# A helical minibinder against HscB

The target is HscB from Anura (frogs and toads), a co-chaperone involved in iron-sulfur cluster delivery. The site is largely helical and mixes charged, polar and hydrophobic side chains. The binder has 83 residues and presents two helices joined by a loop. Nothing here rests on measurement: all structures and effects on binding are predicted.

Target sequence: MEAVRKLAVQLGPGHWLGRVICRGALVTTSCCRRIRLASTCLAPVSLMVDGAYTVHHSRTMCVNAASRLCWSCQAVLSHQHLFCPSCHSLQPPDGKKNYFQILDCDKSFVVNIKELQKKYRNLQRSLHPDYFSRKSQVEREMSEKQSSLVNKAYNTLLSPLKRGIYLLSLSGITLEEGAESGADSQFLFDILEINEKLNECTSSAEIEEIGNFVQVKYKSLILDVRDAFLQGDLHGAKLLLTKMKYFSNIQNQVKDKIIPS

Starting binder: GEEELSEEELEELIEEFTEMFEEVEQEFWDEYDEVLDELSDEDYLEGELDEGMEELQELQQDFFEAYRIFEEIMEELREELAA

Backbone model:
């Protein structure tokens, strides 16, 4: 720290090591996120040289989805391991796993959020770049792809709305919009009335009152969706999730009106 | 002048950058865990969950970028040490 700064001063401006030290300081600064949000235009300057010494771009050694062979050592992989048990190489994403399987939790609308968080955190720690810092560019790219997939899985399962929609999609069911959604005309008129009231509001107190009303309805629907899935009533779950989506859209509008851009 | 650093100076510099990055890594995990705790204990408005997940992804992207810069610096230093 102090020794590094003293060395930079001794070497003088323009020395290649001075540029290395400056890039090191940028690394430290870029991870101070709370202050960095206020200065999001501080992009890392393109001082980086593409110094990848081993270029194994995107080309996979094994494209046969039926064959579970390690891309690095060709060992047979059991149960589609994330890491090869023989050589410990990170494997590419398995396109056959759904999000529940990725996060090692039961395929259910009822999810323990704290256990989901623990599974997510442990996966992300195992995908951490430090384990791959001395490895090929191929493994670094796989780490980033796996981390992105794990994020998508977590984001989907964390939200009751996204989780329910995803769970229906695994049974081939998708939500519909408007009159084809199956929501009765009274519900759709109630939604229109709420939107009209929201557009007419001029005070933040009125906007917050609408937001609170919608939130109560939304939370009640979560319980109804839980019951529908527990009973195996996928048609009922589809209708309830459609209603939740309408309320979620209103929640977004309430938020936008309270914190206008 | 451009002077070559001694082997000892290069080894010290490598050690100092390694220690700096370990602190960056710890700061990342501290912030990451803080956002995760908020996501698990907060009211679950859909927009708030989306914002929290965007924050996690931004933290990860920032850390991956910081890691790439660190590795390039260390590779340059190790090459100088081996020369």
């Amino acid at each position: 720290m102090e020794a590094v700064r003293k060395l930079a001063v001794q070497l003088g401006p323009g020395h290649w090591l001075g540029r290395v030290i400056c890039r090191g300081a940028l690394v430290t600064t870029s991870c101070c996120r709370r202050i960095r949000l206020a200065s999001t235009c501080l992009a890392p300057v393109s001082l980086m040289v593409d110094g990848a010494y081993t270029v194994h771009h995107s080309r996979t050694m094994c494209v046969n989805a039926a064959s579970r062979l390690c891309w690095s050592c060709q060992a047979v992989l059991s149960h589609q391991h994330l890491f090869c048990p023989s050589c410990h190489s990170l494997q590419p994403p398995d396109g056959k796993k759904n999000y529940f399987q990725i996060l090692d939790c039961d395929k259910s609308f009822v999810v323990n959020i704290k256990e989901l968080q623990k599974k997510y955190r442990n996966l992300q720690r195992s995908l951490h770049p430090d384990y791959f810092s001395r490895k090929s560019q191929v493994e670094r790219e796989m780490s980033e792809k796996q981390s992105s997939l794990v994020n998508k899985a977590y984001n989907t399962l964390l939200s009751p709305l996204k989780r329910g929609i995803y769970l229906l999609s695994l049974s081939g069911i998708t939500l519909e919009e408007g009159a084809e959604s199956g929501a009765d005309s009274q519900f759709l008129f109630d939604i229109l009335e709420i939107n009209e009231k929201l557009n007419e509001c001029t005070s933040s107190a009125e906007i917050e009152e609408i937001g609170n009303f919608v939130q109560v309805k939304y939370k009640s629907l979560i319980l109804d969706v839980r019951d529908a899935f527990l009973q195996g009533d996928l048609h009922g779950a589809k209708l309830l999730l459609t209603k939740m989506k309408y309320f979620s859209n209103i929640q977004n509008q309430v938020k936008d009106k309270i914190i206008p851009s | 002048g451009e002077e070559e650093l001694s082997e000892e100076e290069l080894e010290e510099l490598i050690e100092e950058f390694t220690e700096m990055f370990e602190e960056v890594e710890q700061e990342f995990w501290d912030e990451y865990d803080e956002v995760l705790d908020e996501l698990s204990d907060e009211d679950y408005l859909e927009g708030e969950l989306d914002e929290g997940m965007e924050e996690l992804q931004e933290l990860q992207q920032d850390f991956f970028e910081a890691y790439r810069i660190f590795e390039e610096i260390m590779e340059e230093l190790r090459e100088e040490l081996a020369a």

Each variant is built on and compared with the reference, meaning the best design so far. Substitutions always refer to the binder.

## Helix 1 and the target's arginines

The first variant is E25S/D33A/L36M, and it is predicted to bind more loosely than the starting design, which remains the reference. Binder D33 forms salt bridges with target R121 and R125, whereas alanine only grazes R121. M36 keeps the leucine's backbone hydrogen bond to target Q117 but no longer packs against Q117 or Y154. Binder E25 makes little contact to begin with. The pose shifts, and the lost charge pairing and reduced packing are both plausible causes.

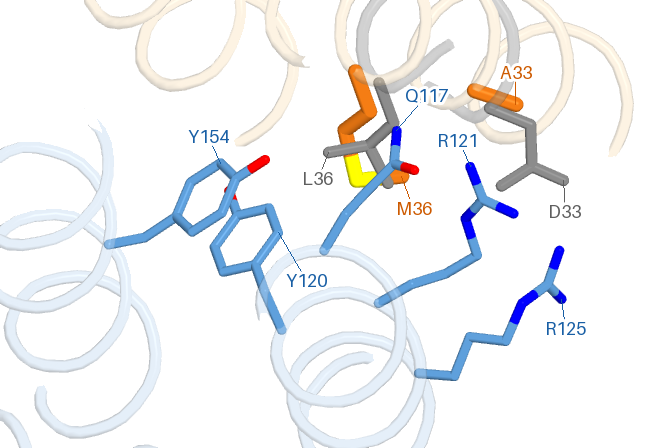
L36M and D33A beside target Q117, Y120, R121, R125 and Y154, with old side chains gray, new ones orange and target residues blue. Only one of the repeated predictions is pictured each time, with dashes for its possible hydrogen bonds; some don't hold up in repeat predictions, and the text doesn't count them.

## Along helix 2

L5N/D50T/E72D is predicted to be binding-neutral and is not kept. Binder positions 5 and 72 have no steady contact before or after. T50 gives up the aspartate's salt bridge to target K162, which suggests that this pairing is dispensable.

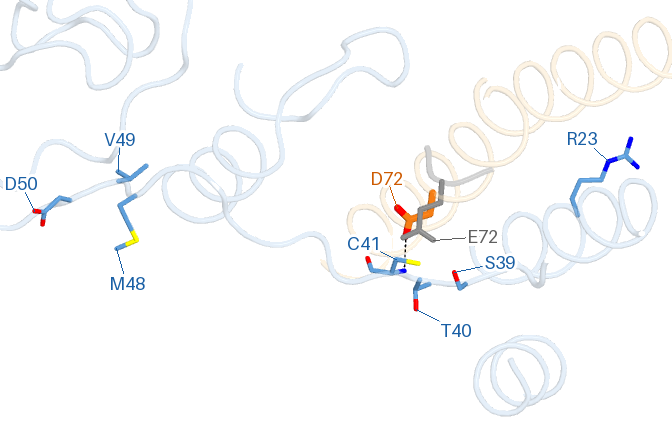
E72D, shown with target R23, S39, T40, C41, M48, V49 and D50.

Per the model, F63D/F64R/Y67H probably enhances recognition of the target, and it becomes the reference. The original aromatics pack against target H128, P129, D130 and E144 without hydrogen bonding. Their replacements keep that packing and add polar interactions. Binder D63 hydrogen bonds to target H128, and H67 to target D130. Binder R64 reaches the backbone of target L127 and both the backbone and side chain of S143.

This polar patch seems to suit side chains that can bond as well as cover it, although no single substitution can take the credit. The pose also shifts, and binder Y32 loses its hold on target Y120 and Q124.

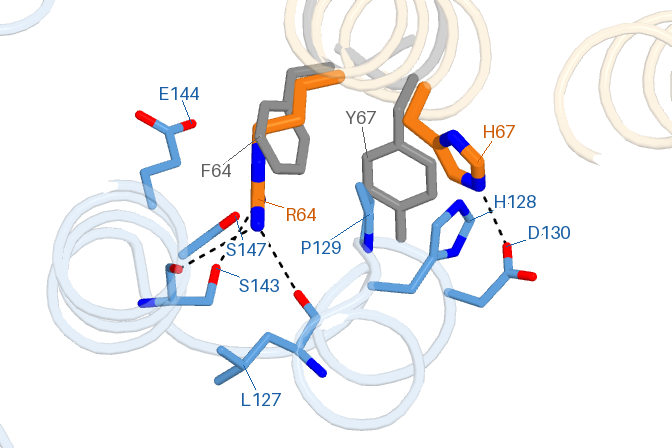
F64R and Y67H among target L127, H128, P129, D130, S143, E144 and S147.

## The N-terminus and the face of helix 1

Introduced into the reference, E3N/Y32F produces a predicted gain in binding and is carried forward. Where Y32 now only brushes target Y120, R121 and Q124, F32 packs against Y120 and Q124. With the tyrosine's hydrogen bond to Y120 already gone, a ring without a hydroxyl may fit more easily. N3 loses the glutamate's faint contact with target L11 and H15. The pose moves too, and binder Q60 gains a hydrogen bond to target Q124, so the ring may be only part of the explanation.

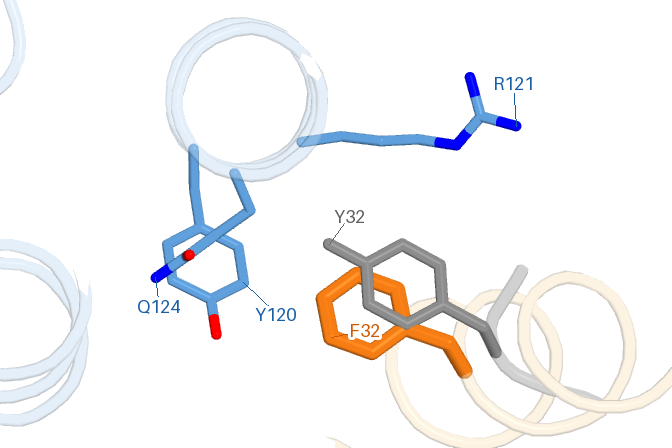
Y32F next to target Y120, R121 and Q124.

E2F/N3D/M20Y leaves predicted affinity about as it is, and the reference stands. Binder positions 2 and 3 make no lasting contact. M20 rests on target G24, while Y20 packs against target M1 and I21 and hydrogen bonds to the I21 backbone. As the pose shifts, binder F17, V24 and I69 lose hydrophobic contacts, perhaps offsetting the additions.

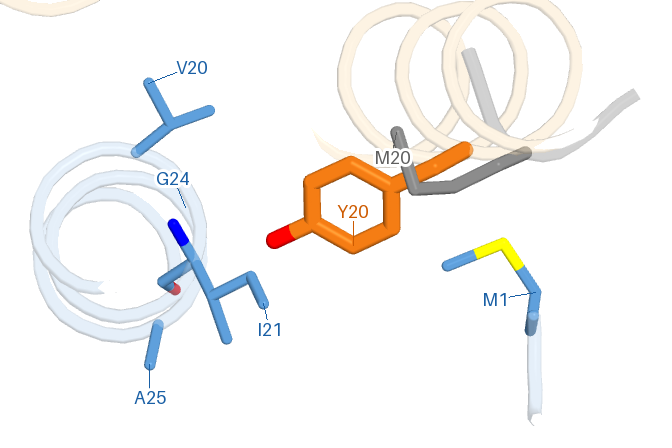
M20Y with target M1, V20, I21, G24 and A25.

## The middle of helix 2 and nearby helix 1 positions

With Q57E/D62E, the reference is expected to be roughly matched as a binder, so it stays. Binder Q57 packs on target N151, which E57 hardly reaches. Binder position 62 goes from marginal contact with target H15 and L17 to none that persists. Neither position appears to carry much of the interface.

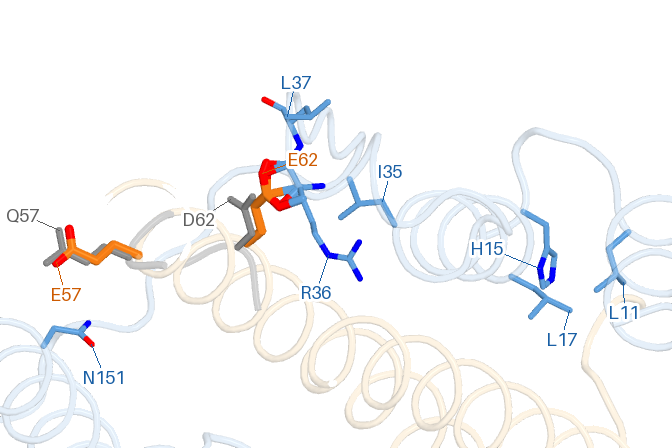
D62E and Q57E with target L11, H15, L17, I35, R36, L37 and N151.

The next variant, E16A/D37E/L59R, is modelled as about as tight a binder as the reference and is set aside. The longer E37 trades a hydrogen bond to target Q117 for a salt bridge to K114, possibly an even exchange. R59 gives up the leucine's packing on target W16 with no evident net cost. Binder position 16 is peripheral in both forms.

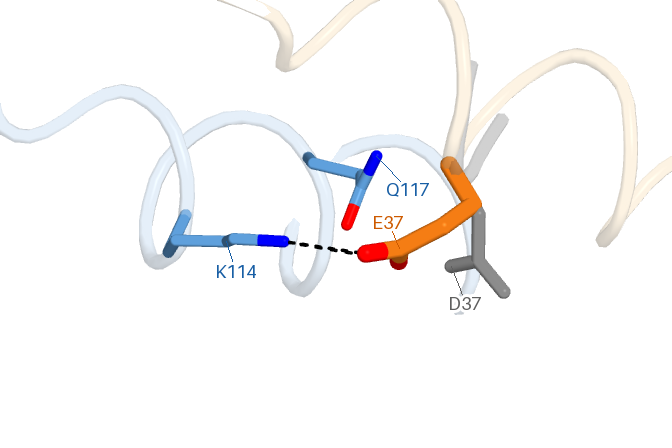
D37E with target K114 and Q117.

E4D/E16Q/Q60K is a predicted loss for binding and is dropped. Binder positions 4 and 16 lose only faint contacts. Binder Q60 hydrogen bonds to target Q124 and N151, while K60 keeps Q124 but exchanges N151 for S147. An amide can both donate and accept hydrogen bonds, whereas lysine only donates and brings a charge, so glutamine may suit these neutral partners better. Other contacts also go, including the bond from binder R64 to the target L127 backbone, and the cause is not isolated.

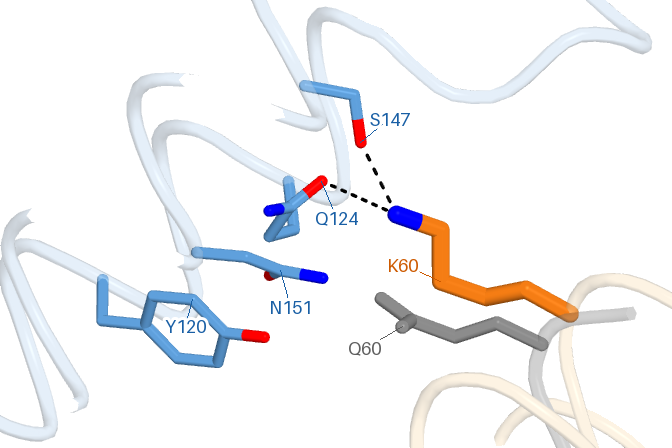
Q60K among target Y120, Q124, S147 and N151.

According to the model, E54R/E80R probably leaves recognition intact, and it is not adopted. Neither glutamate has a steady partner on the target, and nor does R54. R80 finds a hydrogen bond to target Q10 in a shifted pose, but this contact near the binder's end brings no clear advantage.

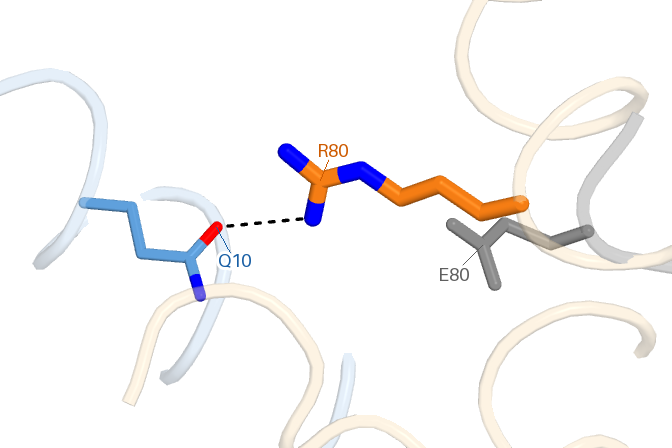
E80R with target Q10.

Placed in the reference, F32S/L59D/R68L produces a computed loss in binding and is discarded. Serine is too small to replace the packing of binder F32 on target Y120 and Q124. D59 leaves target W16 for a salt bridge with R33, and L68 merely grazes target R140, where the arginine had no steady contact. The pose shifts, and binder L36 and L49 lose packing on target R121 and L158. Since W16 packing was expendable in the L59R variant, the missing ring is the likelier cause, though an acid at 59 could contribute.

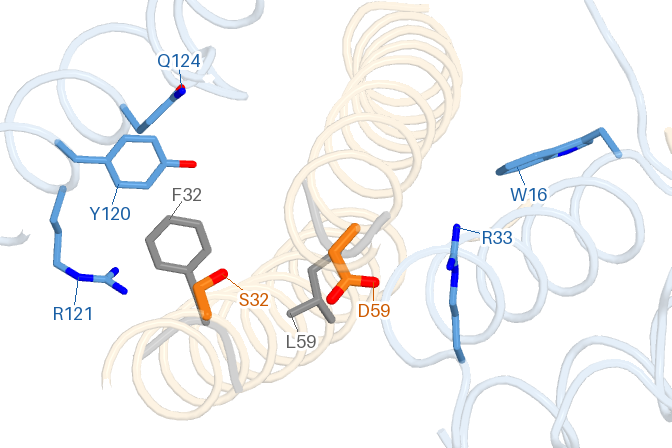
F32S and L59D with target W16, R33, Y120, R121 and Q124.

## The start of helix 2 and the middle of helix 1

E46D/D62E leaves modelled affinity essentially unchanged, and the reference is retained. Though shorter, D46 reproduces the glutamate's hydrogen bonds to target S159 and Y218 and its packing on L161, with some movement of the pose. Either acid seems to serve. Binder E62 again lacks a steady partner.

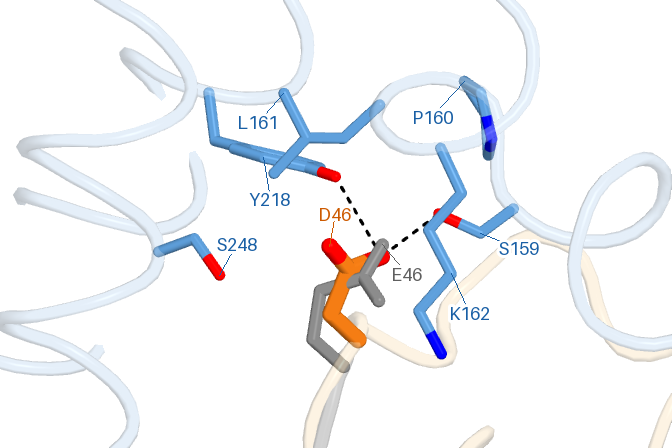
E46D among target S159, P160, L161, K162, Y218 and S248.

If E27I/E46K is introduced, the reference is predicted to be the better binder, so it remains in place. K46 loses the bonds to target S159 and Y218 and the packing on L161, and lies against Q215 instead. Lysine cannot accept hydrogen bonds as a carboxylate does, and nearby target K162 may repel it. I27 loses the glutamate's packing on target W16 and V20. The pose changes, and binder L39 and L45 come away from target L158 and Q215.

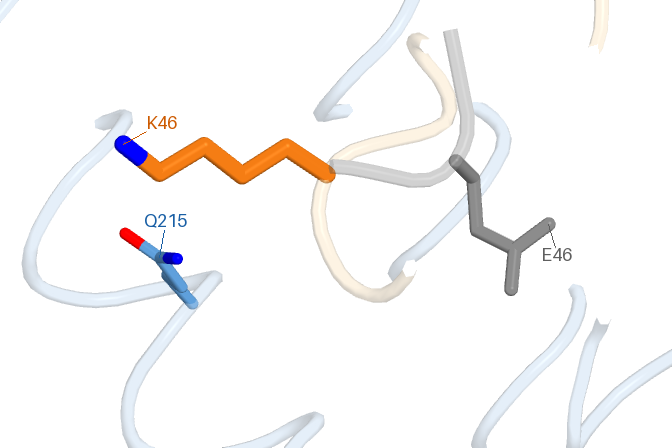
E46K with target Q215, the old binder overlaid on the new pose.

The variant M20F/E71K is predicted to bind about as tightly as the reference and is not kept. F20 packs on target T28 rather than G24, while K71 gives up the glutamate's contact with target S133. The shifted pose adds packing on target Y131 and F132, and the contacts do not explain why this brings no benefit.

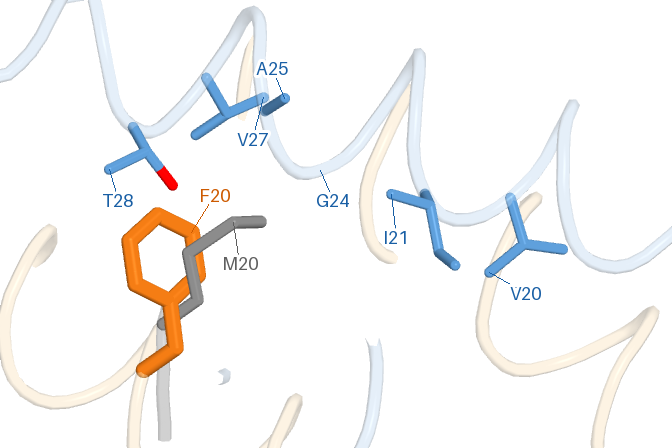
M20F with target V20, I21, G24, A25, V27 and T28.

E27D/D37E is computed to be binding-neutral, leaving the reference unchanged. Binder E37 again swaps target Q117 for K114, and the pose moves. D27 no longer packs on target W16 and V20. That this is tolerated points to E46K as the likelier liability in E27I/E46K.

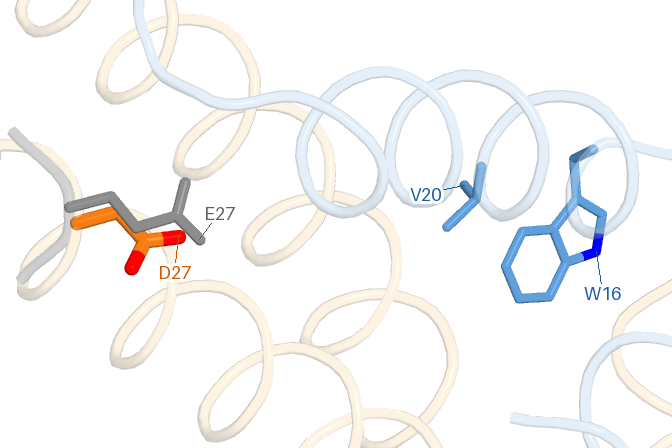
E27D with target W16 and V20.

## The whole interface

The best design overall is the starting binder with E3N/Y32F/F63D/F64R/Y67H. It is predicted to bind better than the start, and its interface is modelled with confidence.

Final binder: GENELSEEELEELIEEFTEMFEEVEQEFWDEFDEVLDELSDEDYLEGELDEGMEELQELQQDDREAHRIFEEIMEELREELAA

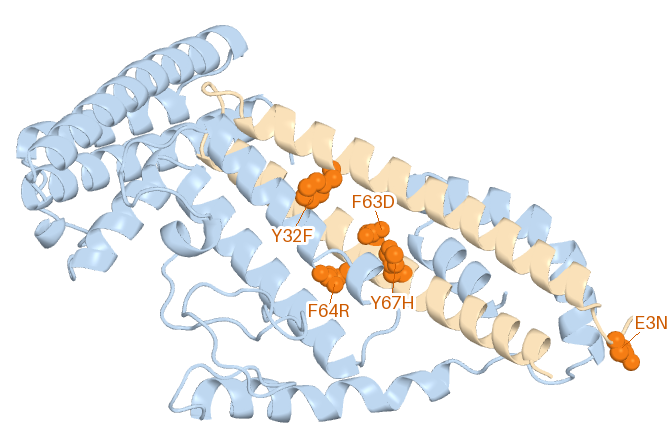
The final complex, with the target pale blue, the binder pale orange and side chains that differ from the start as orange spheres.

The predictions favor a binder that combines packing with well-placed polar groups, though the evidence comes from grouped substitutions. On helix 1, they favor F32 against target Y120 and Q124, an acid at 33 facing target R121, and L36 reaching target Y154. On helix 2, they favor either acid at 46 for target S159 and Y218, glutamine at 60 for target Q124 and N151, and D63, R64 and H67 for the patch around target H128, D130 and S143.

Binder positions 20, 37, 50, 57 and 62 appear tolerant, and extra contacts at the edges offer little predicted benefit. The changes to avoid, on this evidence, are a small side chain at 32, removing the acid at 33 while altering L36, and lysine at 46 or 60.